# Redesigning an Antibody Fv Against CsoR

The target is CsoR, a copper-sensing transcriptional repressor from bacteria.

CsoR sequence: MTRTTDLGQETVDNILKRLRRIEGQVRGLQKMVAEGRPCDEVLTQMTATKKAMEAAATLILHEFLNVCAAEVSEGKVNPKKPEEIATMLKKFI

Starting Fv, with VH and VL each numbered sequentially from 1: VH: QVQLQESGPGLVKPSETLSLTCTVSGYSINPWSILGWIRQPPGKGLEWIGSIFFGTLTLYNPSLKTRVTISVDTSKNQFSLKLSSVTAADTAVYYCARARLRYSEAVARLYVLFDIWGQGTMVTVSS VL: QSALTQPPSASGSPGQSVTISCTGTSSDIDLADFISWYQQHPGKAPKLMIYEVSKRPSGVPDRFSGSKSGNTASLTVSGLQAEDEADYYCSSHERKRGGVFGGGTKLTVL

Backbone model:
């Protein structure tokens, strides 16, 4: 089973950087709601946070596919993994 | 070296099904392969028809979606295109192509890049 | 098609530079950020020249370069040579339509 640690340290650091940014965005949204900010302003920032999460997920999926492709070319076969990944890929293409 | 070659009838009657096969040589189609079909009407530009990912997930051009089927036969190292209910507007050179799934960091999106193309085969739809 | 717009033609003299534009018209923001460019000589299959705006595949000379500004990507051919006379297509990926191609630009070398 491919783990995030299999993606390489540079990739892991990039994923973590993106997740830390998203954490800050969620904290900002909490503050905006608690302070009674206009709903349209809150929804605009929530849309940005949703986009940031999608970007992080796409990065993880791409690097996961790279690891899977490398395993196949090395003769390491996992016959069920392509179907599982195809289901996830549908949301991002 | 990797090569793709289209084959099939050059003439198809209106309302019938256009059926093409792409034979792959220089590598074996595997569960991670991404393959596509593109066409070009005479004197006009390129039009993406559809792609098949991992032998199971298809993505079709919405303008053709109801008429298109793409499939893979790994035992023959081939993949195919069927386009039903053809008209003269479907007259074109048909290309098969191998695709790579790429990631654009600038927009954080996946996209498909066609890095190896077949030579193309002309299909004429005429009575 | 409607998602990517290219001029129908461009021309230049040998040794000069020519730039071909590709403008996204879709609501899918940033189509220009992952534009690919294909060269097609008459009777031949397209050949990938540029991907991800400005990256060159191995074997493509550096006189072919790509850039973008806003929602417009550009292919620049410098040191223009007779064999550069061809049709050039931009391509991108649009979520609602999948892969898309521009209408093509016929480059004439004078």
């Amino acid at each position: 089973m491919t783990r995030t640690t299999d993606l390489g340290q540079e990739t892991v650091d990039n994923i973590l950087k993106r997740l830390r940014r998203i954490e800050g965005q969620v904290r900002g949204l909490q503050k905006m709601v608690a302070e009674g900010r206009p709903c349209d302003e809150v929804l605009t920032q929530m849309t940005a946070t949703k986009k940031a999460m999608e970007a992080a997920a796409t990065l993880i999926l791409h690097e996961f596919l790279n690891v899977c492709a490398a395993e196949v070319s090395e003769g390491k076969v996992n016959p069920k993994k392509p179907e599982e990944i195809a289901t996830m890929l549908k949301k991002f293409i | 070296q990797v090569q793709l070659q289209e084959s099939g009838p050059g003439l198809v009657k209106p309302s019938e099904t256009l059926s093409l096969t792409c034979t792959v040589s220089g590598y074996s189609i595997n569960p991670w392969s991404i393959l596509g079909w593109i066409r070009q009407p005479p004197g006009k530009g390129l039009e993406w028809i559809g792609s098949i990912f991992f032998g199971t997930l298809t993505l079709y051009n919405p303008s053709l979606k109801t008429r298109v089927t793409i499939s893979v036969d790994t035992s023959k190292n081939q993949f195919s295109l069927k386009l039903s209910s053809v008209t003269a507007a479907d007259t074109a050179v048909y290309y098969c192509a191998r695709a790579r799934l790429r990631y654009s960091e600038a927009v954080a999106r996946l996209y498909v890049l066609f890095d190896i193309w077949g030579q193309g085969t002309m299909v004429t739809v005429s009575s | 098609q409607s998602a990517l717009t290219q001029p129908p033609s461009a021309s230049g003299s040998p040794g000069q530079s020519v730039t071909i534009s590709c403008t996204g018209t879709s609501s899918d923001i940033d189509l220009a950020d992952f534009i690919s460019w294909y060269q097609q000589h008459p009777g031949k299959a397209p050949k990938l020249m540029i991907y991800e705006v400005s990256k060159r595949p191995s074997g493509v000379p550096d006189r072919f370069s790509g850039s973008k500004s806003g929602n417009t990507a550009s292919l620049t051919v410098s040191g223009l040579q007779a064999e550069d006379e061809a049709d050039y297509y931009c391509s991108s990926h649009e979520r609602k339509r999948g892969g898309v191609f521009g209408g093509g630009t016929k480059l004439t070398v004078l």

Everything said here about structure or binding is computed, and none of it has been measured.

## VH A108→E with VL K96→G

We start with two mutations. VH A108, in CDR-H3, sits against A55 of CsoR and becomes glutamate. VL K96, in CDR-L3, has no steady contact with the target and becomes glycine.

The pair is predicted to be advantageous, so this mutant becomes the current lead. E108 keeps A55 and adds a salt bridge to the target's R18, a natural match of opposite charges. G96 now forms a backbone-to-backbone hydrogen bond with I93 of CsoR. The two arrive together, so we can't divide the credit.

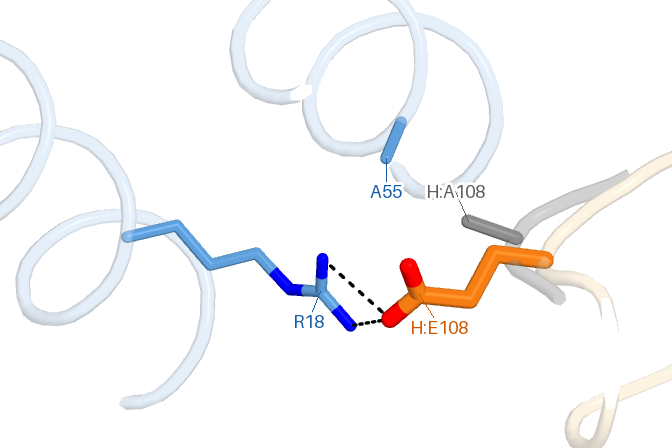
VH A108→E, with the old side chain in gray, the new one in orange, and CsoR residues R18 and A55 in blue. In every panel, a dashed line is a polar contact in that particular model; only those that persist from model to model count as bonds in the text.

## VH L57→Q with VH L110→T

Next, two leucines turn polar. In the current lead, VH L57 in CDR-H2 lies along the target's K90, and VH L110 in CDR-H3 rests on T58 and H62.

The mutant is predicted to be strongly damaging, and the lead stays. The model can't place it reliably, so there are no new contacts to read. One plausible reason is that both changes give up nonpolar surface.

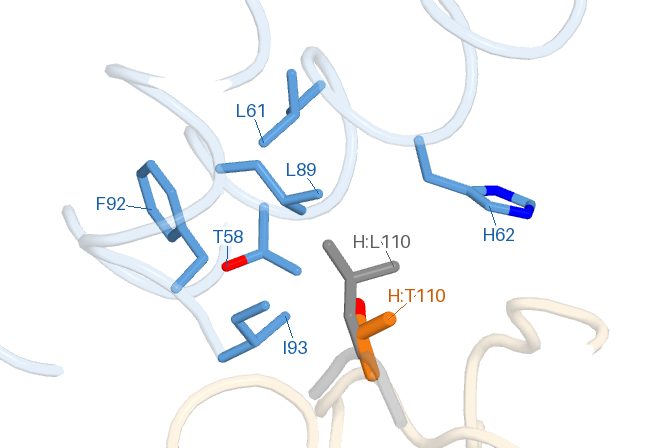
VH L110→T, laid onto the earlier design's pose, near CsoR T58, L61, H62, L89, F92 and I93.

## VH P31→Y, VH L101→W and VH R109→S

Now three in VH. P31 touches the target's P82, L101 touches L89, and R109 only grazes T58. They become tyrosine, tryptophan and serine.

This mutant ranks worse, and the lead is kept. Yet Y31 spreads over V72, K81, P82 and I85, and W101 reaches L65, L89 and I93, while S109 still just grazes T58. Elsewhere, VH F53 loses L89 and VL R95 loses its salt bridge with the target's E54. More aromatic surface isn't enough here, and the contacts don't settle why.

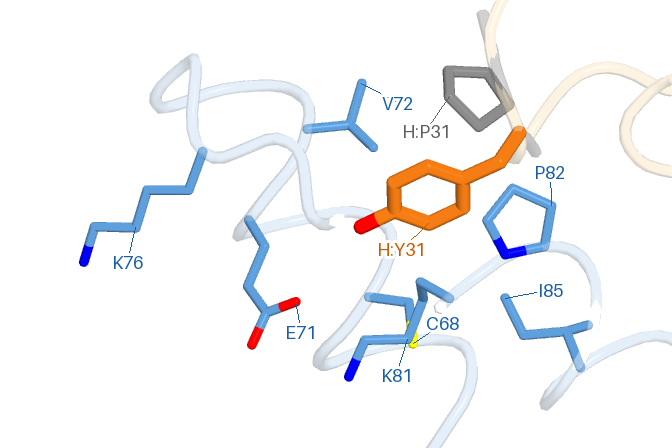
VH P31→Y, with CsoR C68, E71, V72, K76, K81, P82 and I85.

## VH R100→V with VH L110→F

Back to position 110. L110, still on T58 and H62, becomes phenylalanine. Alongside it, R100, which has no steady target contact, becomes valine.

The mutant is predicted to be tolerated: it ranks about level with the current lead, which therefore stays. F110 adds L61, L65 and L89 to its contacts, and V100 still touches nothing steadily. Meanwhile W32 and F54 both lose L65, and N30 loses V72. The gains and losses may roughly cancel.

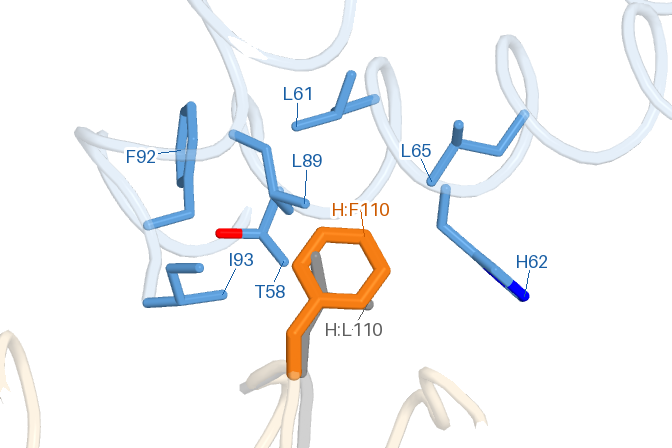
VH L110→F, with CsoR T58, L61, H62, L65, L89, F92 and I93.

## VH Y103→F, VL R95→Y and VL G96→S

Here VH Y103, which sits on T58 and H62, loses its hydroxyl. VL R95, salt-bridged to E54 of CsoR, becomes tyrosine, and VL G96, hydrogen-bonded to the I93 backbone, becomes serine.

The mutant ranks worse, and the lead holds. F103 gains L59, Y95 lies on L89 and I93, and S96 contacts I93 without the hydrogen bond. VH F53 and L59 both let go of I93. New contacts do appear elsewhere, including a hydrogen bond from VH E105 to the target's N14. Losing the polar links in CDR-L3 may cost more than these additions return.

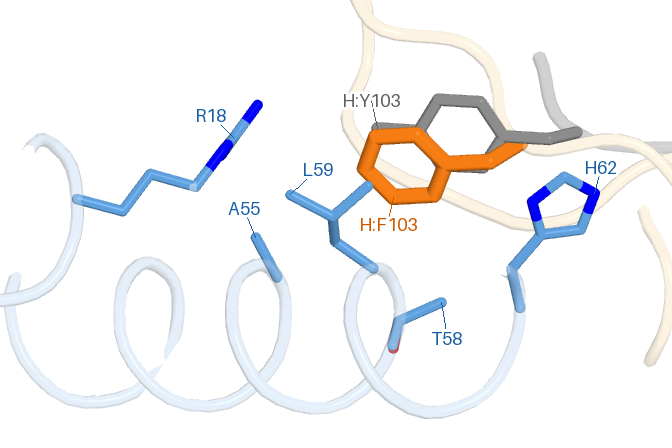
VH Y103→F, with CsoR R18, A55, T58, L59 and H62.

## VH R100→V, VH Y103→M and VL G98→S

Position 103 again, this time from tyrosine to methionine, starting from the same contacts with T58 and H62. VH R100→V returns, and VL G98 becomes serine. Neither R100 nor G98 has a steady target contact.

This one is predicted to be advantageous, and it becomes the current lead. M103 covers T58, L59 and H62, while V100 and S98 remain without steady contacts. The salt bridge from VL R95 to E54 disappears, and the mutant still ranks better. Methionine's nonpolar side chain may suit L59, but phenylalanine reached the same residues in a losing combination, so contacts alone don't prove it.

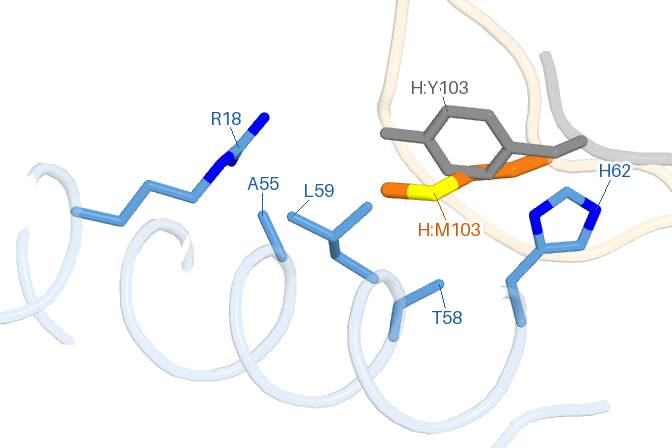
VH Y103→M, with CsoR R18, A55, T58, L59 and H62.

## VH N30→A with VL G96→A

Two small changes. VH N30, in CDR-H1, touches V72 of the target, and VL G96 holds its backbone hydrogen bond to I93. Both become alanine.

The mutant ranks worse, so the lead is unchanged. A30 only brushes V72, and A96 only brushes I93, with the hydrogen bond gone. VH P31 picks up V72 and VL R95 picks up I93, but VH L59 loses I93. The lost hydrogen bond is a reasonable suspect.

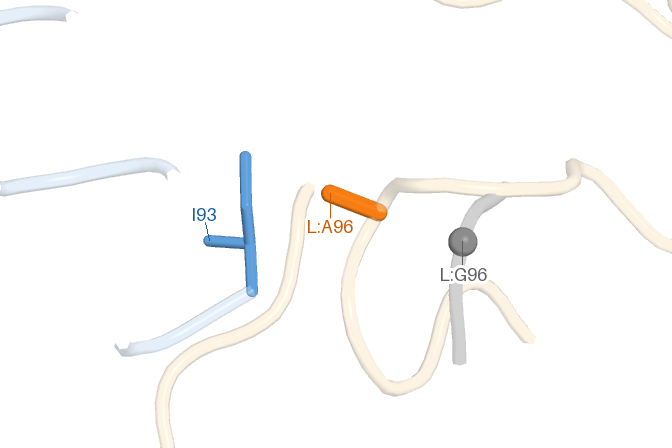
VL G96→A, with the old binder laid onto the new pose, near CsoR I93.

## VH L35→F, VH L110→F and VL I29→P

L110→F comes back, now in the newer background, where L110 again sits on T58 and H62. VH L35 becomes phenylalanine and VL I29 becomes proline; neither has a steady target contact.

The mutant is predicted to be advantageous and takes over as the current lead. F110 now meets T58, L61, H62, L89 and F92, a broad and largely nonpolar patch that an aromatic ring can plausibly cover. F35 and P29 still don't touch the target steadily, and their share of the effect is unknown.

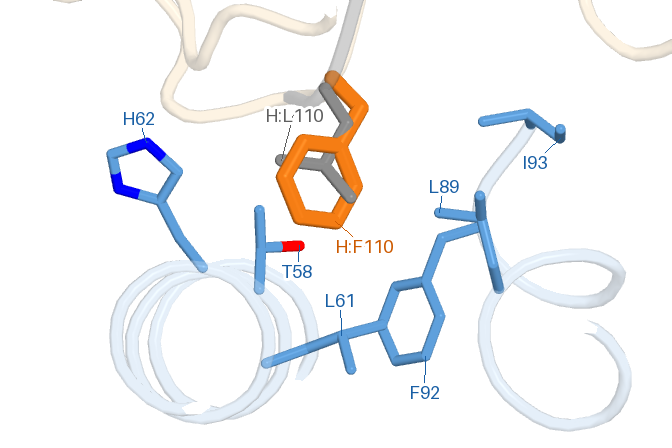
VH L110→F, with CsoR T58, L61, H62, L89, F92 and I93.

## VH L57→R, VH E108→D and VH F110→M

All three of these residues make contacts in the lead: L57 on K90, E108 on A55 with its salt bridge to R18, and F110 on its five-residue patch. They become arginine, aspartate and methionine.

The mutant is predicted to be strongly damaging, and the lead stays. No reliable pose comes out, so the contacts can't tell us which change hurts. Arginine beside K90 would put two positive charges close together, which may contribute.

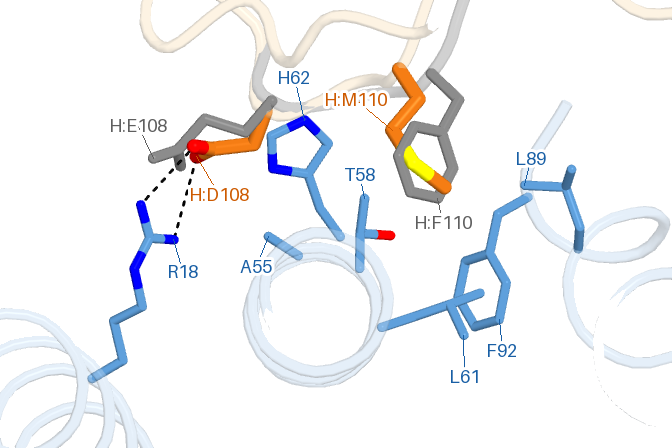
VH F110→M and E108→D, with CsoR R18, A55, T58, L61, H62, L89 and F92.

## VH F54→L, VH L101→G and VL R95→S

VH F54 lies on L65, A86 and L89, and VH L101 on L89. VL R95 now makes only light contact with K91, F92 and I93. The replacements are leucine, glycine and serine.

This mutant ranks far worse, and the lead is kept. L54 holds A86 and L89 and adds I85, but drops L65. G101 merely grazes H62, and S95 grazes I93. F110, though unmutated, loses T58, L61 and H62. Glycine has no side chain to replace leucine's nonpolar contact, which may be part of the problem.

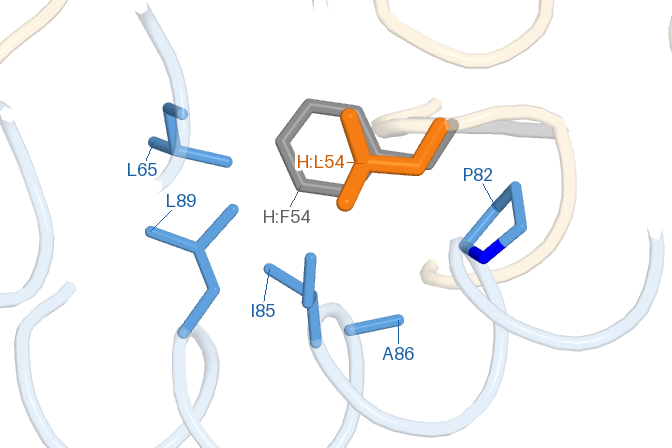
VH F54→L, with CsoR L65, P82, I85, A86 and L89.

## VH P31→L, VH F110→M and VL D30→F

VH P31 touches P82, and F110 covers its usual patch. VL D30, in CDR-L1, has a faint contact with the target's K51. They become leucine, methionine and phenylalanine.

The mutant is predicted to be strongly damaging, and the lead remains. But look at the contacts: L31 still meets P82, and M110 still meets all five of F110's partners. F30 has no steady contact, and W32 swaps P82 for V72. Nothing here explains so large a drop.

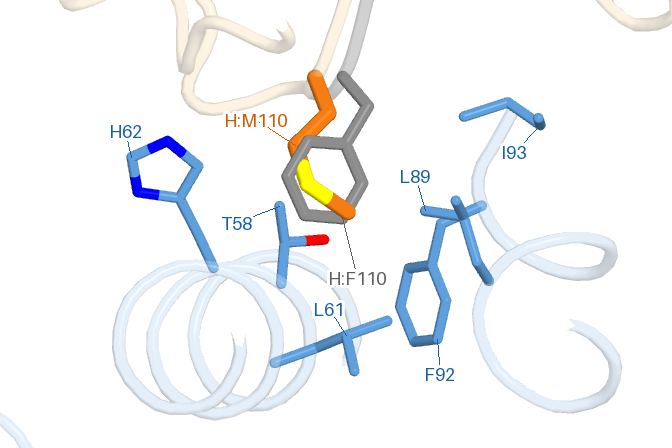
VH F110→M, with CsoR T58, L61, H62, L89, F92 and I93.

## VH W32→M, VH F54→M and VH T56→L

Now the tryptophan. VH W32 covers L65, C68, K81, P82 and I85, and its side chain hydrogen-bonds to the C68 backbone. F54 sits on L65, A86 and L89, while T56 lightly touches P82, E83 and A86. The first two become methionine, the third leucine.

The mutant ranks worse, and the lead holds. M32 keeps L65 and C68, gains A69, and loses the rest along with the hydrogen bond. M54 contacts only I85 and A86; L56 settles on P82 and E83. Methionine can't replace the tryptophan's polar ring nitrogen, a likely part of the loss.

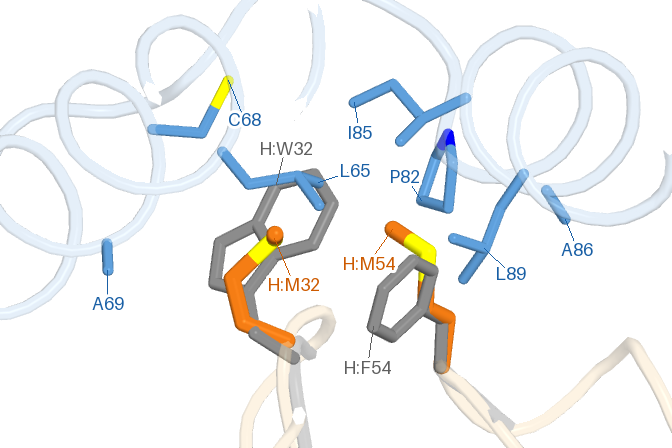
VH W32→M and F54→M, with CsoR L65, C68, A69, P82, I85, A86 and L89.

## VH P31→I, VH E108→G and VL L31→D

VH P31 again, on P82, becomes isoleucine. E108, with its R18 salt bridge and A55 contact, becomes glycine. VL L31, without steady target contact, becomes aspartate.

The prediction is strongly damaging, so the lead stays. I31 keeps P82, and D31 touches nothing steadily. G108 offers a backbone hydrogen bond to T58 but no charge for R18, a plausible cost. The VL R95 salt bridge to E54 returns, without rescuing the mutant.

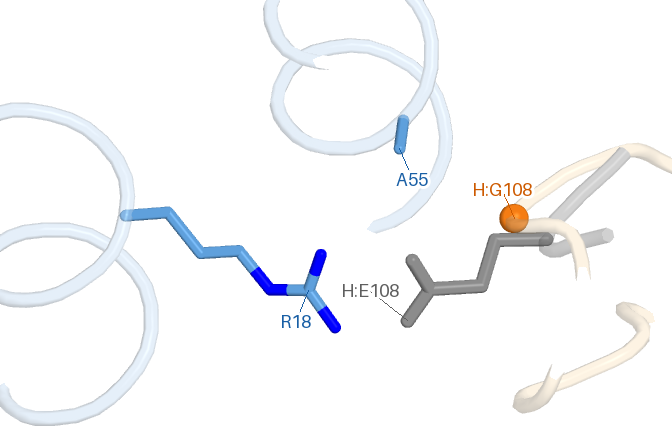
VH E108→G, with CsoR R18 and A55.

## VH W32→G, VH F53→Y and VH F110→Y

Three aromatic positions in VH: W32 with its broad contacts and hydrogen bond, F53 on L89 and I93, and F110 on its patch. They become glycine, tyrosine and tyrosine.

This mutant ranks far worse, leaving the lead in place. It has no dependable pose, so the new contacts are unknown. Removing the whole tryptophan side chain may well matter, but the mutations aren't separated.

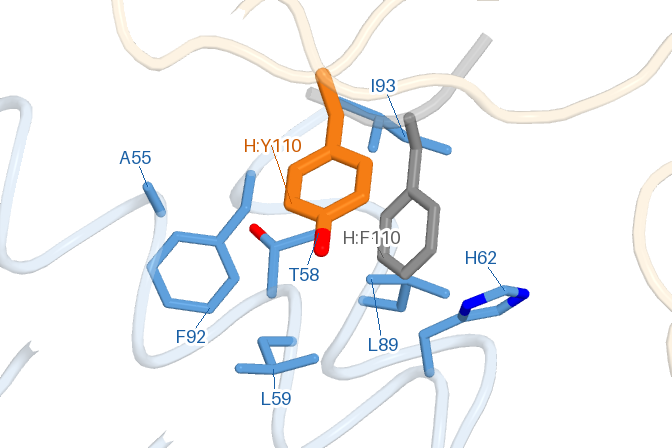
VH F110→Y, with CsoR A55, T58, L59, H62, L89, F92 and I93.

## VH M103→Y with VH F110→L

This mutant returns two CDR-H3 positions to their starting residues. M103, on T58, L59 and H62, goes back to tyrosine; F110, on its five partners, goes back to leucine.

It ranks worse, and the lead stays. Y103 loses L59, and L110 loses L89 and F92, while VL H93 gains I93. The reduced nonpolar coverage fits the result.

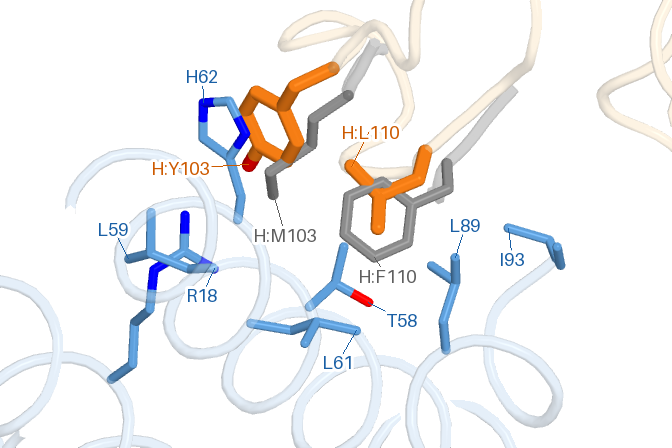
VH F110→L and M103→Y, with CsoR R18, T58, L59, L61, H62, L89 and I93.

## VH F53→L, VH T56→G and VH F110→L

VH F53 sits on L89 and I93, T56 has its light contacts with P82, E83 and A86, and F110 holds its patch. They become leucine, glycine and leucine.

The mutant is predicted to be strongly damaging; the lead is unchanged. L53 just grazes L89, G56 has no steady contact, and L110 keeps only T58 and H62. L57 gains L89 and VL H93 gains I93. Two smaller side chains replacing aromatic rings may leave the nonpolar surface poorly covered.

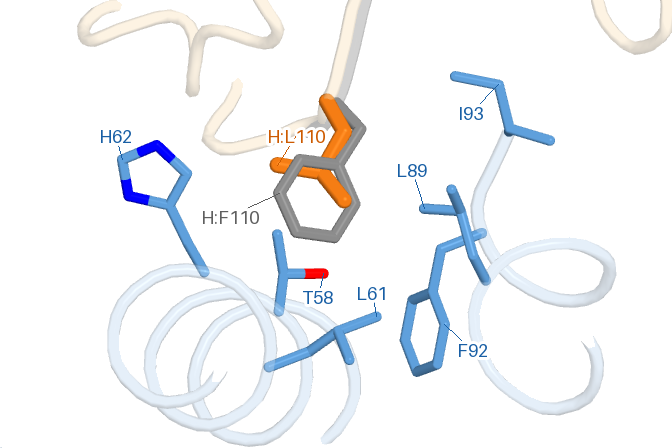
VH F110→L, with CsoR T58, L61, H62, L89, F92 and I93.

## VH L57→F, VH L101→Y and VH F110→Y

VH L57 lies on K90, L101 on L89, and F110 on its patch. The first becomes phenylalanine and the other two tyrosine.

The mutant ranks far worse, and the lead holds. Again the model gives no trustworthy pose, so the contacts offer no explanation.

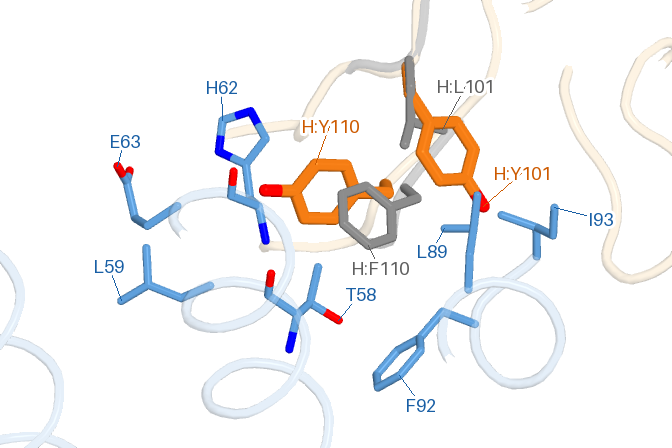
VH F110→Y and L101→Y, laid onto the earlier design's pose, near CsoR T58, L59, H62, E63, L89, F92 and I93.

## VH F53→Y, VL R95→N and VL G96→S

VH F53 touches L89 and I93, VL R95 has its light contacts with K91, F92 and I93, and VL G96 has the backbone hydrogen bond to I93. They become tyrosine, asparagine and serine.

This mutant ranks worse, and the lead remains. Y53 keeps both partners, N95 has no steady contact, and S96 only grazes I93, without the hydrogen bond. That lost bond is again a fair suspect.

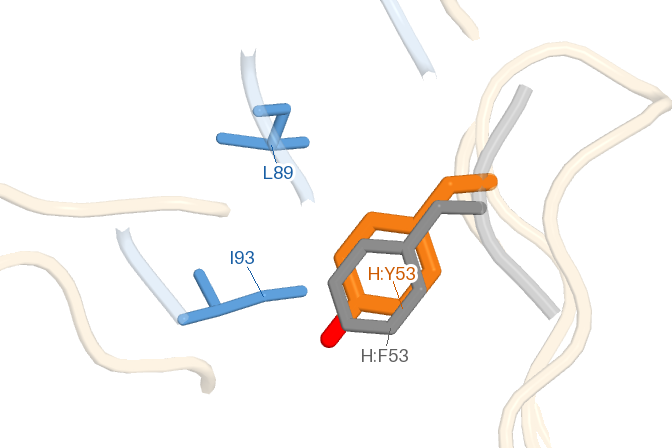
VH F53→Y, with CsoR L89 and I93.

## The overall best design

The best design is the mutant that brought in VH L35→F, VH L110→F and VL I29→P on top of the earlier gains. It is predicted to rank far better than the start, with moderate confidence in its modelled interface.

Final Fv, VH and VL: VH: QVQLQESGPGLVKPSETLSLTCTVSGYSINPWSIFGWIRQPPGKGLEWIGSIFFGTLTLYNPSLKTRVTISVDTSKNQFSLKLSSVTAADTAVYYCARAVLRMSEAVERFYVLFDIWGQGTMVTVSS VL: QSALTQPPSASGSPGQSVTISCTGTSSDPDLADFISWYQQHPGKAPKLMIYEVSKRPSGVPDRFSGSKSGNTASLTVSGLQAEDEADYYCSSHERGRSGVFGGGTKLTVL

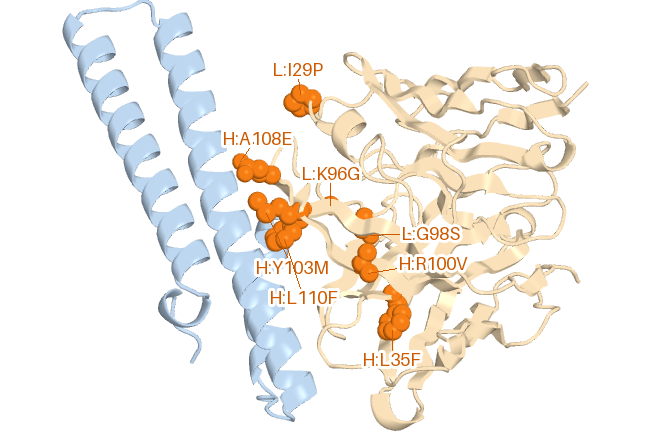
The whole final complex, with CsoR in pale blue, the binder in pale orange, and side chains that differ from the start as orange spheres.

## What CsoR wants from a binder

The predictions favor a VH-dominated, largely nonpolar interface with a few well-placed polar links. At VH 110, phenylalanine over T58, L61, H62, L89 and F92 is the best choice found, though its benefit depends on background or on its companions. Methionine, leucine and tyrosine there all appear in losing mutants. At VH 103, methionine is favored over tyrosine or phenylalanine, never in isolation.

Keep tryptophan at VH 32, for both its broad contacts and its hydrogen bond, and phenylalanine at VH 53 and 54. Keep leucine at VH 57 and 101: every replacement tried, whether larger, smaller or polar, sits in a losing combination. Proline at VH 31 follows the same pattern.

For polar links, the predictions favor glutamate at VH 108 facing R18, and glycine at VL 96, where the I93 backbone hydrogen bond vanishes with alanine or serine. The VL R95 salt bridge to E54 looks less essential, since a better-ranked mutant lacks it.

Avoid trimming the aromatic residues, placing positive charge near K90, or judging a design by its number of contacts. Most of these mutations traveled together, so treat each position's lesson as a lead to test alone.